Q: Which surface of the target does this binder cover? The target is the FeS cluster biogenesis domain-containing protein, possibly one domain of a longer chain. The binder is an 81-residue minibinder.
Target sequence: MSVNISDFAAKQIAKILAGQPGKIALRISVEGGGCSGFSYKYDLVSENKEDDFIIKKDGAVVFIDSISLPFMEGAEIDFVDDLMGQSFQIHNPNARSSCGCGVSFSI
Starting binder sequence: SRARELRIMRRFVARSREVLAEMRAEYRRRRAAGEPAADLARFLDQLRGNAELVWNIAARSPYLSSEELDDLRRFIERVLQ

Here is the predicted structure of the unmutated complex.
């Protein structure tokens, strides 16, 4: 199983965690919702779950729950900071396109 | 362990079936509510994209049996009708 974090995303995650006492990681999960299909959810958490996949890079700590991990095999976690705003982006090789306008995430 | 990986993939399949079924149910609700044809077409395209994603992940698994993959494929075909 491999999931990568870009250098820029790692810096942003580390910065966010440093500013949130008591939070040890960014949790990324894939959720289903009736009208949206699959979506990524991002949470700052204080503890891991037993079966979590854990990624550490340059001060960033990311947890991915086991049920979400198949969605993310081979994916890269990126961060975009442009004129439209700041957001995490998941580049997922299992998905047809990373551009999912109007939904919470691209698959 | 292979047993653990198989359990993860089976949970992934079970959850994915629930999500796809709910998307189909939501499509039917939107159609019954009279949403514009262009919006319905975009929703169906999203449903197809999510179904293809589920299939691509499951079909690459070395852990799921051919019977489990056939069951999933038939389910996806029904969802996309």
């Amino acid at each position: 199983m491999s999931v990568n974090i870009s250098d820029f995303a790692a810096k942003q995650i580390a910065k966010i965690l440093a500013g949130q006492p008591g939070k040890i990681a960014l949790r990324i999960s894939v959720e289903g919702g009736g009208c949206s299909g699959f979506s990524y959810k991002y949470d700052l958490v204080s503890e891991n779950k037993e079966d979590d996949f854990i990624i550490k890079k340059d001060g960033a700590v990311v947890f991915i729950d086991s049920i979400s991990l198949p969605f993310m095999e081979g994916a890269e976690i990126d961060f975009v900071d442009d004129l439209m705003g700041q957001s995490f982006q998941i580049h997922n090789p299992n998905a047809r396109s990373s551009c999912g306008c109007g939904v919470s995430f691209s698959i | 362990s292979r047993a653990r990986e198989l359990r993860i993939m089976r949970r992934f399949v079970a959850r994915s079936r629930e999500v796809l079924a709910e998307m189909r149910a939501e499509y039917r609700r939107r159609r019954a509510a009279g949403e514009p044809a262009a919006d319905l077409a975009r929703f169906l395209d999203q449903l197809r994209g999510n179904a293809e994603l589920v299939w691509n992940i499951a079909a690459r698994s070395p852990y799921l049996s051919s019977e489990e993959l056939d069951d999933l494929r038939r389910f996806i075909e029904r969802v996309l009708q």

A: It covers a mostly greasy patch with a few charged and polar spots around it. On the target, S66, I67, L69, P70 and F71 form a helical ridge; V30, E31, G32 and F38 lie on neighbouring strands; C35, S36 and G37 sit in a glycine-rich loop; and D51, N94 and R96 lie in other loops. Two binder helices cover this. Helix 1 brings R4, I8, M9, R11, F12, R15, V19 and M23, and helix 2 brings F43, N50, E52, L53, V54, I57 and R60. Everything said here about structure or binding is computed by a model; none of it has been measured.

Q: Start with V19I/M23Q/I57A. Briefly: this edit and binding?

A: Impairs it, by prediction, so the starting design remains the incumbent. On helix 1, I19 still touches the target's G32 and F38 but loses G37, while Q23 keeps G37. On helix 2, I57 lies against P70, F71 and N94, and A57 keeps only P70. R60 also loses its hydrogen bond to N94. Alanine's smaller side chain plausibly leaves F71 less covered, though the three changes can't be separated.

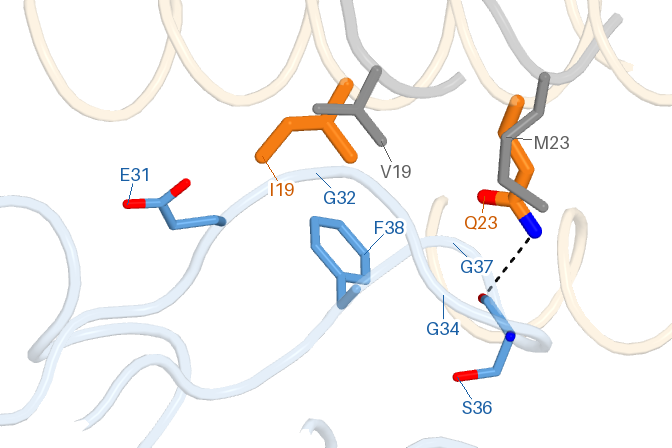
V19I and M23Q near target residues G32, G37 and F38, with the old side chains in gray, the new ones in orange and the target in blue. Here and below, any dashes link polar atoms that lie close in one sampled model; the discussion ignores those that don't recur across predictions.

Q: Is the interaction with the target likely to be reinforced by R15H/E22P, both on helix 1?

A: No, likely left as is, and the incumbent stays. R15 rests on the target's I67. H15 keeps that contact, adds F71, and its side chain hydrogen-bonds to the backbone of V30. Meanwhile E22 touches G34, and P22 loses that contact. One plausible reading is that the gain and the loss offset each other.

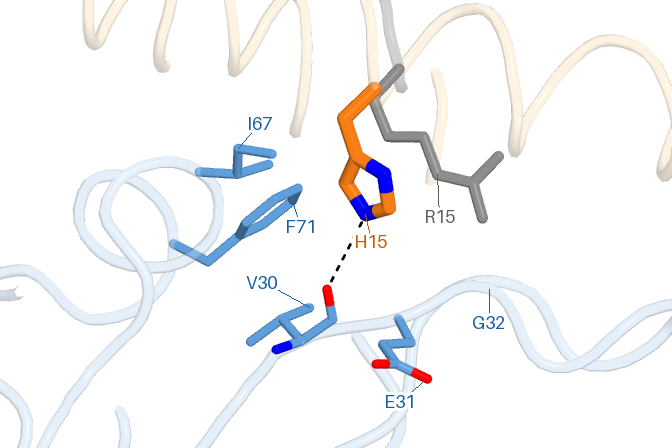
R15H beside target residues V30, I67 and F71.

Q: Does R11F/E52L/R60E weaken the interaction between the binder and the target?

A: Yes, the model expects it to weaken, and the incumbent stays. In the incumbent, R11 on helix 1 lies along I67, while on helix 2 E52 forms a salt bridge with the target's R96 and R60 hydrogen-bonds to N94. For the variant, the model finds no placement it trusts, so no new contacts can be read. Leucine has no charge to offer R96, which may contribute, but the edit is a bundle of three.

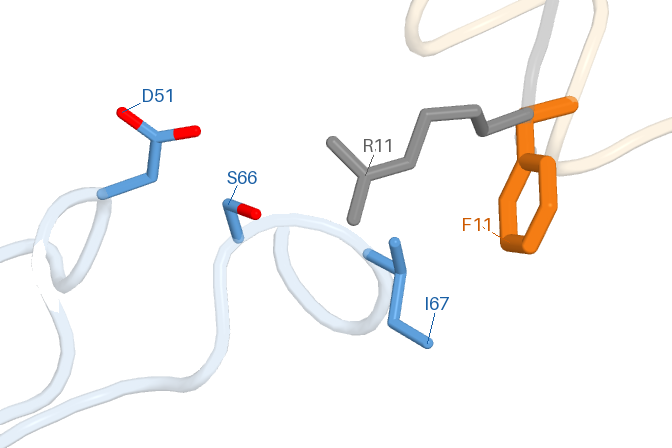
R11F near target residues D51, S66 and I67.

Q: Would you be able to tell me whether F43Y/E52M/R60M, all on helix 2, damages the interface between this binder and the target?

A: Yes, binding likely suffers, and by a large margin, so the incumbent stays. F43 touches C35, E52 pairs with R96 and R60 hydrogen-bonds to N94. The variant has no reliable predicted placement. Methionine can't replace the charge at either 52 or 60, a likely handicap beside R96 and N94. What F43Y does by itself is left open.

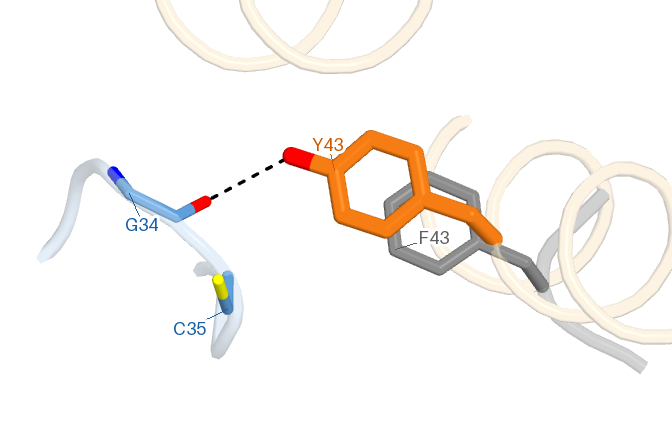
F43Y near target residues G34 and C35.

Q: Rate V19F/I57V as positive, negative, or null for affinity.

A: Negative, most likely, and strongly so; the incumbent stays. V19 on helix 1 nestles against G32, G37 and F38, and I57 on helix 2 against P70, F71 and N94. The model can't place the variant dependably. Phenylalanine is much bulkier than valine and may be too large for the space at 19, but I57V changes at the same time and could share the blame.

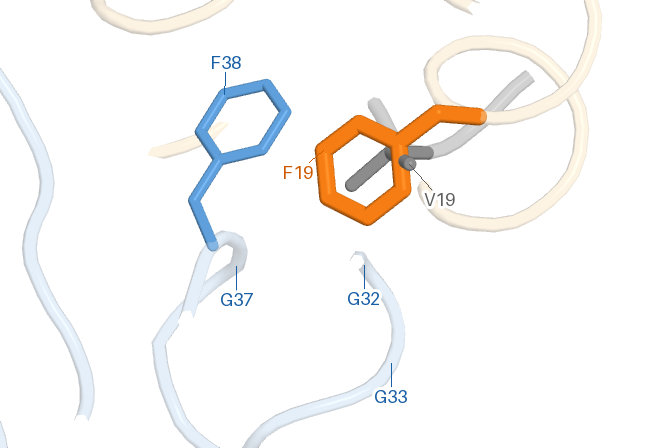
V19F near target residues G32, G33, G37 and F38.

Q: Imagine a version of this binder that differs from the incumbent only by F43Y/N50D/L53M, on helix 2. How would its affinity for the target compare?

A: Higher than the reference, by prediction, so this version becomes the incumbent. Y43 only grazes C35, where F43 sat more firmly. D50 stays against F38, as N50 did. L53 touches F71, N94, A95 and I107; M53 keeps F71 and N94, gives up the other two and reaches F38. The contacts don't clearly explain the gain, and it can't be assigned to any one change.

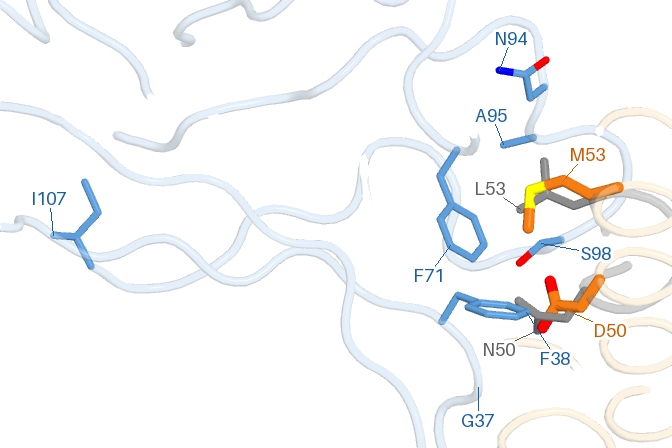
L53M and N50D near target residues F38, F71, N94, A95 and I107.

Q: Next, R4Q/F12D, both on helix 1. Briefly: this edit and binding?

A: Impairs it, with a large predicted loss, and the incumbent stays. R4 forms a salt bridge with D51 and also hydrogen-bonds to its backbone, while F12 lies against P70 and F71. No dependable arrangement emerges for the variant. Both changes look unfavorable on simple chemistry: glutamine can't supply the positive charge that D51 pairs with, and aspartate puts a negative charge where an aromatic ring met greasy residues.

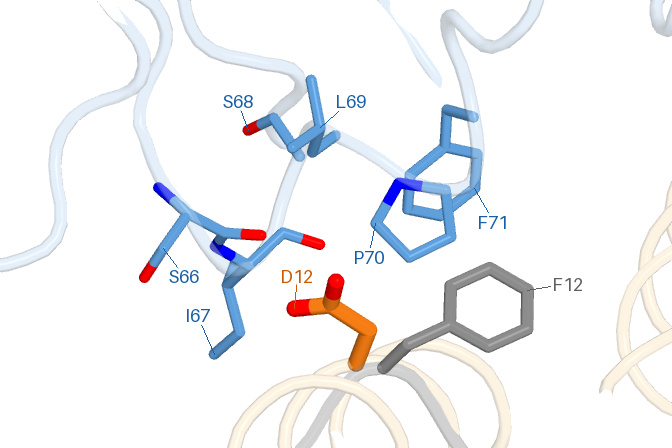
F12D, laid onto the earlier design's placement, near target residues I67, L69, P70 and F71.

Q: Is the interaction with the target likely to be reinforced by F12K/Q46E/I57V?

A: No, likely undermined, and severely; the incumbent stays. F12 covers P70 and F71, Q46 on helix 2 hydrogen-bonds to the backbone of S36, and I57 adds contacts with P70, F71 and N94. The model gives no trustworthy placement for the variant. Lysine's charge is probably a poor match for P70 and F71, but three positions move together.

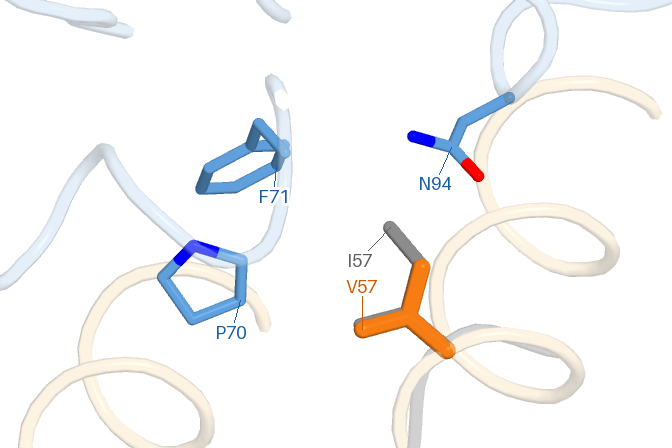
I57V, laid onto the earlier design's placement, near target residues P70, F71 and N94.

Q: Does F12H/V54S/R60K weaken the interaction between the binder and the target?

A: Yes, it is predicted to weaken, and the incumbent stays. H12 still reaches P70 and F71. On helix 2, S54 makes only slight contact with F38 and F71, where V54 sat squarely on F38, and K60 loses R60's hydrogen bond, just touching N94. R11 also comes away from I67. Serine is smaller and more polar than valine, which plausibly costs something against F38, although no single change is isolated.

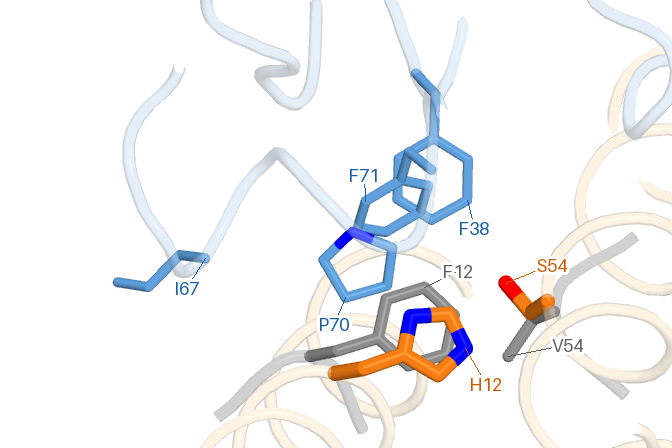
F12H and V54S near target residues F38, I67, P70 and F71.

Q: Would you be able to tell me whether L20Q/G49A/R60P damages the interface between this binder and the target?

A: Yes, binding likely suffers, and badly, so the incumbent stays. L20 on helix 1 and G49 on helix 2 have no lasting contact with the target, while R60 hydrogen-bonds to N94. The variant can't be placed with confidence. Proline lacks arginine's polar, charged side chain, so that bond is probably lost, but this can't be separated from the other two changes.

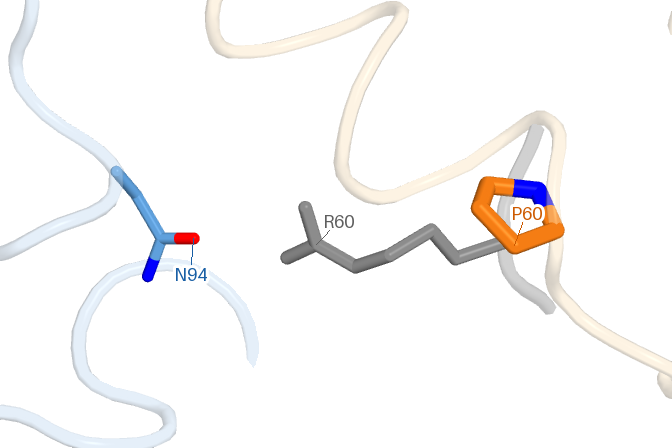
R60P, laid onto the earlier design's placement, near target residue N94.

Q: Rate F12N/M53Q as positive, negative, or null for affinity.

A: Negative, most likely, with a large drop; the incumbent stays. F12 covers P70 and F71 from helix 1, and M53 touches F38, F71 and N94 from helix 2. No believable placement comes out for the variant. Both replacements are more polar than what they replace, and both original side chains meet F71, so weaker greasy contact there is a fair inference.

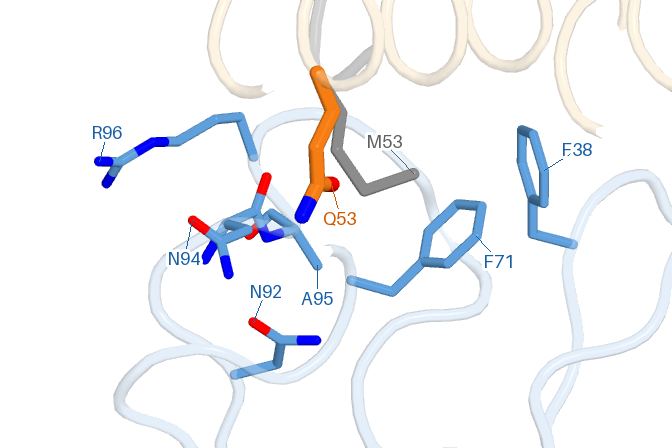
M53Q, laid onto the earlier design's placement, near target residues F38, F71, N94 and A95.

Q: Imagine a version of this binder that differs from the incumbent only by V19N/E26M, on helix 1. How would its affinity for the target compare?

A: Lower than the reference, by prediction, and the incumbent stays. N19 keeps G32 and F38 but drops G37, and M26 touches C35 just as E26 did. D50 even gains a hydrogen bond to the backbone of F38. That isn't enough to offset the loss. Asparagine's polarity may suit F38 less well than valine does, though E26M isn't ruled out.

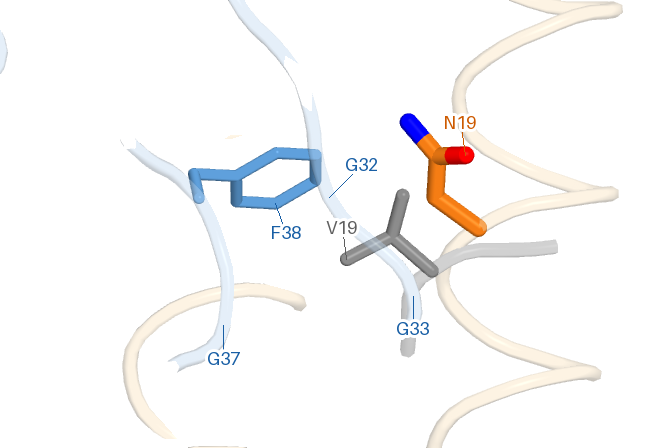
V19N near target residues G32, G33, G37 and F38.

Q: Now V19T/E22R/M23Q, again on helix 1. Briefly: this edit and binding?

A: Impairs it, with a large predicted loss, so the incumbent stays. V19 touches G32, G37 and F38, E22 just meets G34, and M23 rests on G37. The variant gets no placement worth reading. Threonine and glutamine are more polar than valine and methionine, which may cost greasy contact along this stretch, but the three changes can't be told apart.

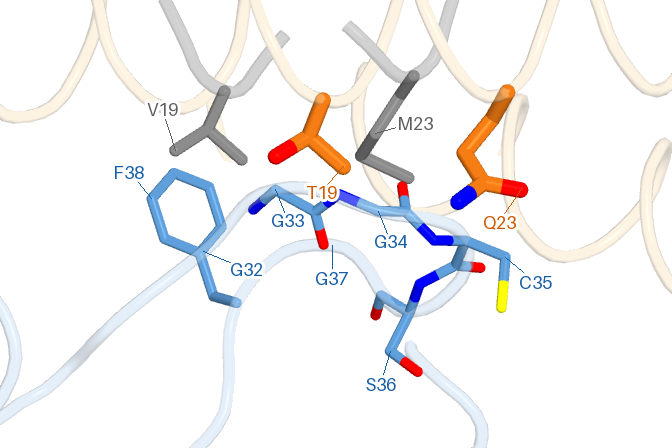
V19T and M23Q, laid onto the earlier design's placement, near target residues G32, G34, G37 and F38.

Q: Is the interaction with the target likely to be reinforced by L20R/M23F/R30E?

A: No, likely undermined, and heavily; the incumbent stays. All three sit on helix 1. L20 doesn't hold onto the target, M23 rests on G37, and R30 only brushes C35. The model finds no firm arrangement for the variant. Phenylalanine's rigid ring may fit less easily beside G37 than flexible methionine, but the old contacts alone don't account for so large a drop.

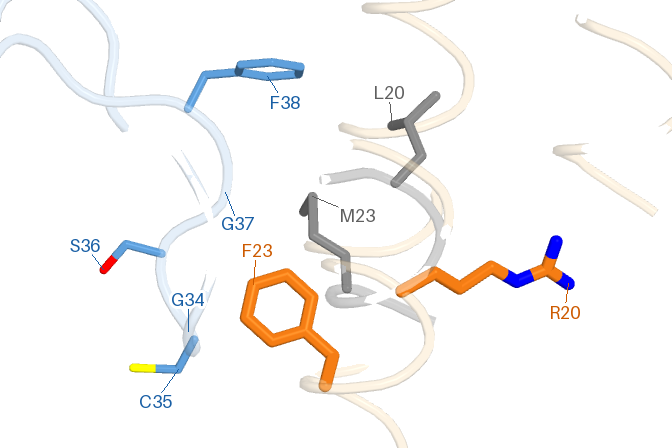
M23F and L20R, laid onto the earlier design's placement, near target residues C35, S36, G37 and F38.

Q: Does R15F/Q46M weaken the interaction between the binder and the target?

A: No, the interaction is predicted to tighten, and this version becomes the incumbent. R15 on helix 1 only skims G32, whereas F15 reaches V30, E31, F38, I67 and F71. On helix 2, M46 gives up Q46's hydrogen bond to the backbone of S36 but still rests on S36. A large aromatic side chain among several greasy residues is a plausible source of the gain, though Q46M comes with it.

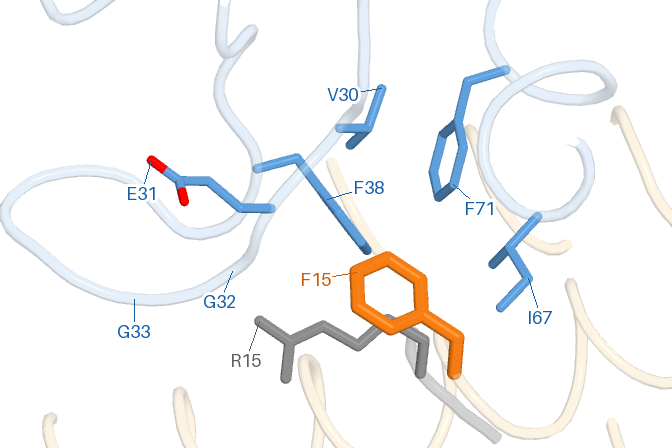
R15F near target residues V30, E31, F38, I67 and F71.

Q: Would you be able to tell me whether R7Y/M9F, on helix 1, damages the interface between this binder and the target?

A: Yes, binding likely suffers, by a wide margin, so the incumbent stays. R7 forms a salt bridge with D51, and M9 lies against P70. No placement of the variant can be relied on. Tyrosine has no positive charge to pair with D51, a likely cost, but M9F may matter too.

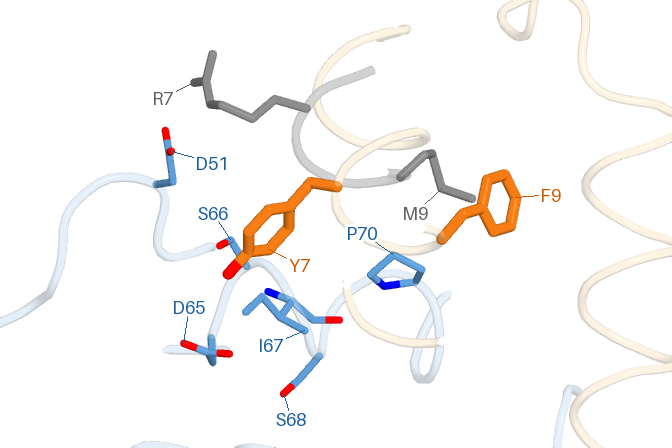
M9F and R7Y, laid onto the earlier design's placement, near target residues D51, S66 and P70.

Q: Rate F15L/L20G/D45Y as positive, negative, or null for affinity.

A: Negative, most likely, and strongly; the incumbent stays. L15 keeps only I67 of F15's five contacts. G20, like L20, has no lasting contact. On helix 2, D45 forms a salt bridge with R96, and Y45 merely lies against it, while E52 picks up a salt bridge to the same arginine. V19 loses G32. Leucine is smaller than phenylalanine and has no ring, which fits the lost coverage at 15, though the other edits may add to the damage.

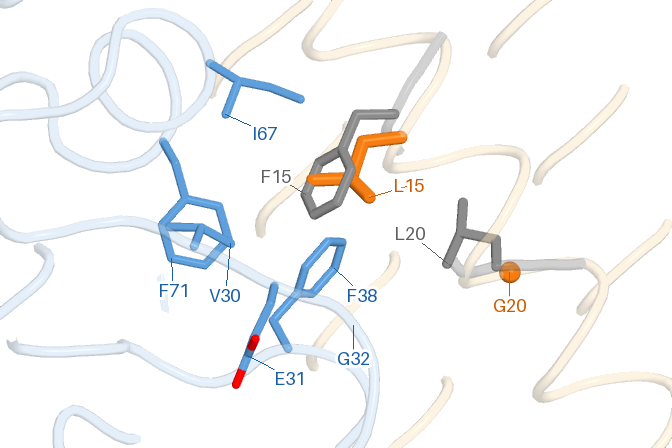
F15L and L20G near target residues V30, E31, F38, I67 and F71.

Q: Imagine a version of this binder that differs from the incumbent only by M9H/M53F/R60M. How would its affinity for the target compare?

A: Much lower than the reference, by prediction, and the incumbent stays. H9 only grazes P70, where M9 sat firmly. F53 keeps F71 and N94 and adds N92 and A95, but leaves F38. M60 loses the hydrogen bond to N94, and I57 loses its contact there as well. Methionine can't replace arginine's polar link to N94, one likely cost among three changes.

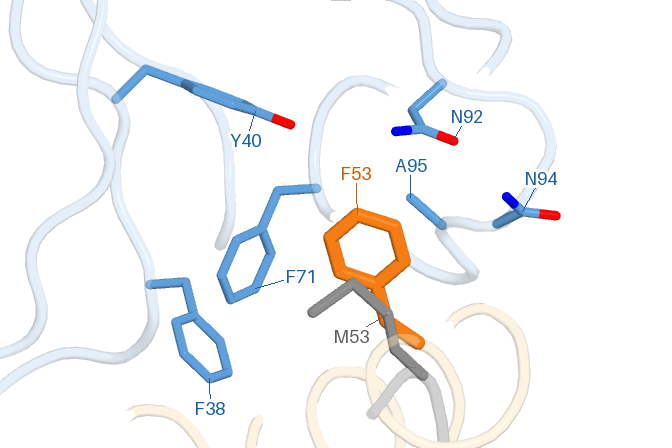
M53F near target residues F38, F71, N92, N94 and A95.

Q: Then R2Y/R4K/I8M, at the start of helix 1. Briefly: this edit and binding?

A: Improves it, by prediction, and this version becomes the incumbent. Y2, like R2, makes no lasting contact. K4 keeps the salt bridge with D51 but not R4's hydrogen bond to its backbone. I8 touches S66 and P70; M8 keeps P70 and trades S66 for L69. Swapping a polar neighbour for a greasy one may help, but the gain belongs to the set.

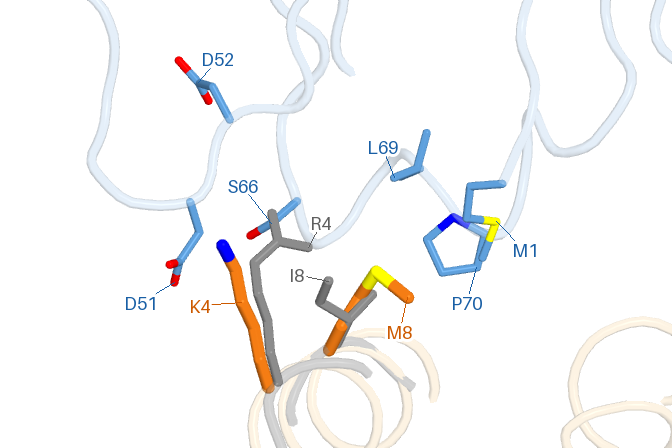
I8M and R4K near target residues D51, S66, L69 and P70.

Q: Which design stands at the end, and how does it compare with the start?

A: The overall best is the version carrying R2Y/R4K/I8M/R15F/F43Y/Q46M/N50D/L53M, and its predicted binding is far better than the starting design's.
Final binder sequence: SYAKELRMMRRFVAFSREVLAEMRAEYRRRRAAGEPAADLARYLDMLRGDAEMVWNIAARSPYLSSEELDDLRRFIERVLQ

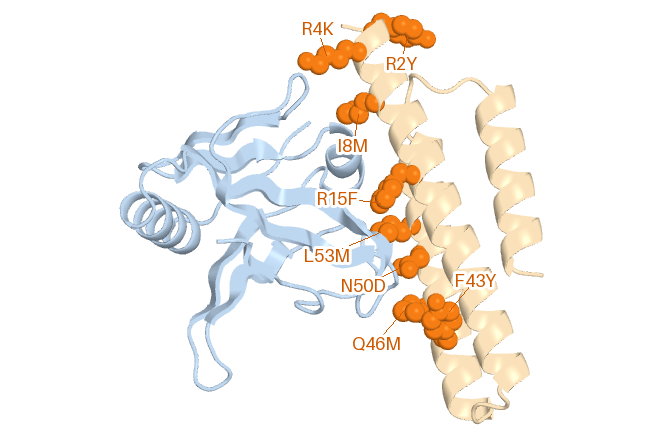
The whole final complex, with the target in pale blue, the binder in pale orange and the side chains that differ from the start as orange spheres.

Q: So what does this target want from a binder?

A: The predictions favor a greasy core with a few well-placed polar anchors. On helix 1, position 12 faces P70 and F71 and favors phenylalanine: every set that replaces it with a charged or polar residue, or with histidine, does worse. Position 15 favors a large aromatic to span V30, F38, I67 and F71; histidine is about neutral there, and the set with leucine does much worse. Position 19, near G32, G37 and F38, favors valine over larger or more polar side chains, though it never changes alone. Methionine looks well suited at 8, 9 and 23, against L69, P70 and G37.

On helix 2, methionine at 53 and valine at 54 suit F38, with 53 also reaching F71, and isoleucine at 57 suits P70 and F71. For the polar anchors, the predictions favor a positive charge at 4 and 7 to meet D51, and arginine at 60 to hydrogen-bond with N94. All the sets that replace R60 lose, but always alongside other changes.

What to avoid, with the same caution about bundled edits, is polar or charged side chains facing P70 and F71, loss of positive charge near D51, and trimming the side chains that cover F71. Position 20 is a reminder that contacts aren't everything: it doesn't hold onto the target, yet each set that changes it does much worse, and its own share of that is unknown.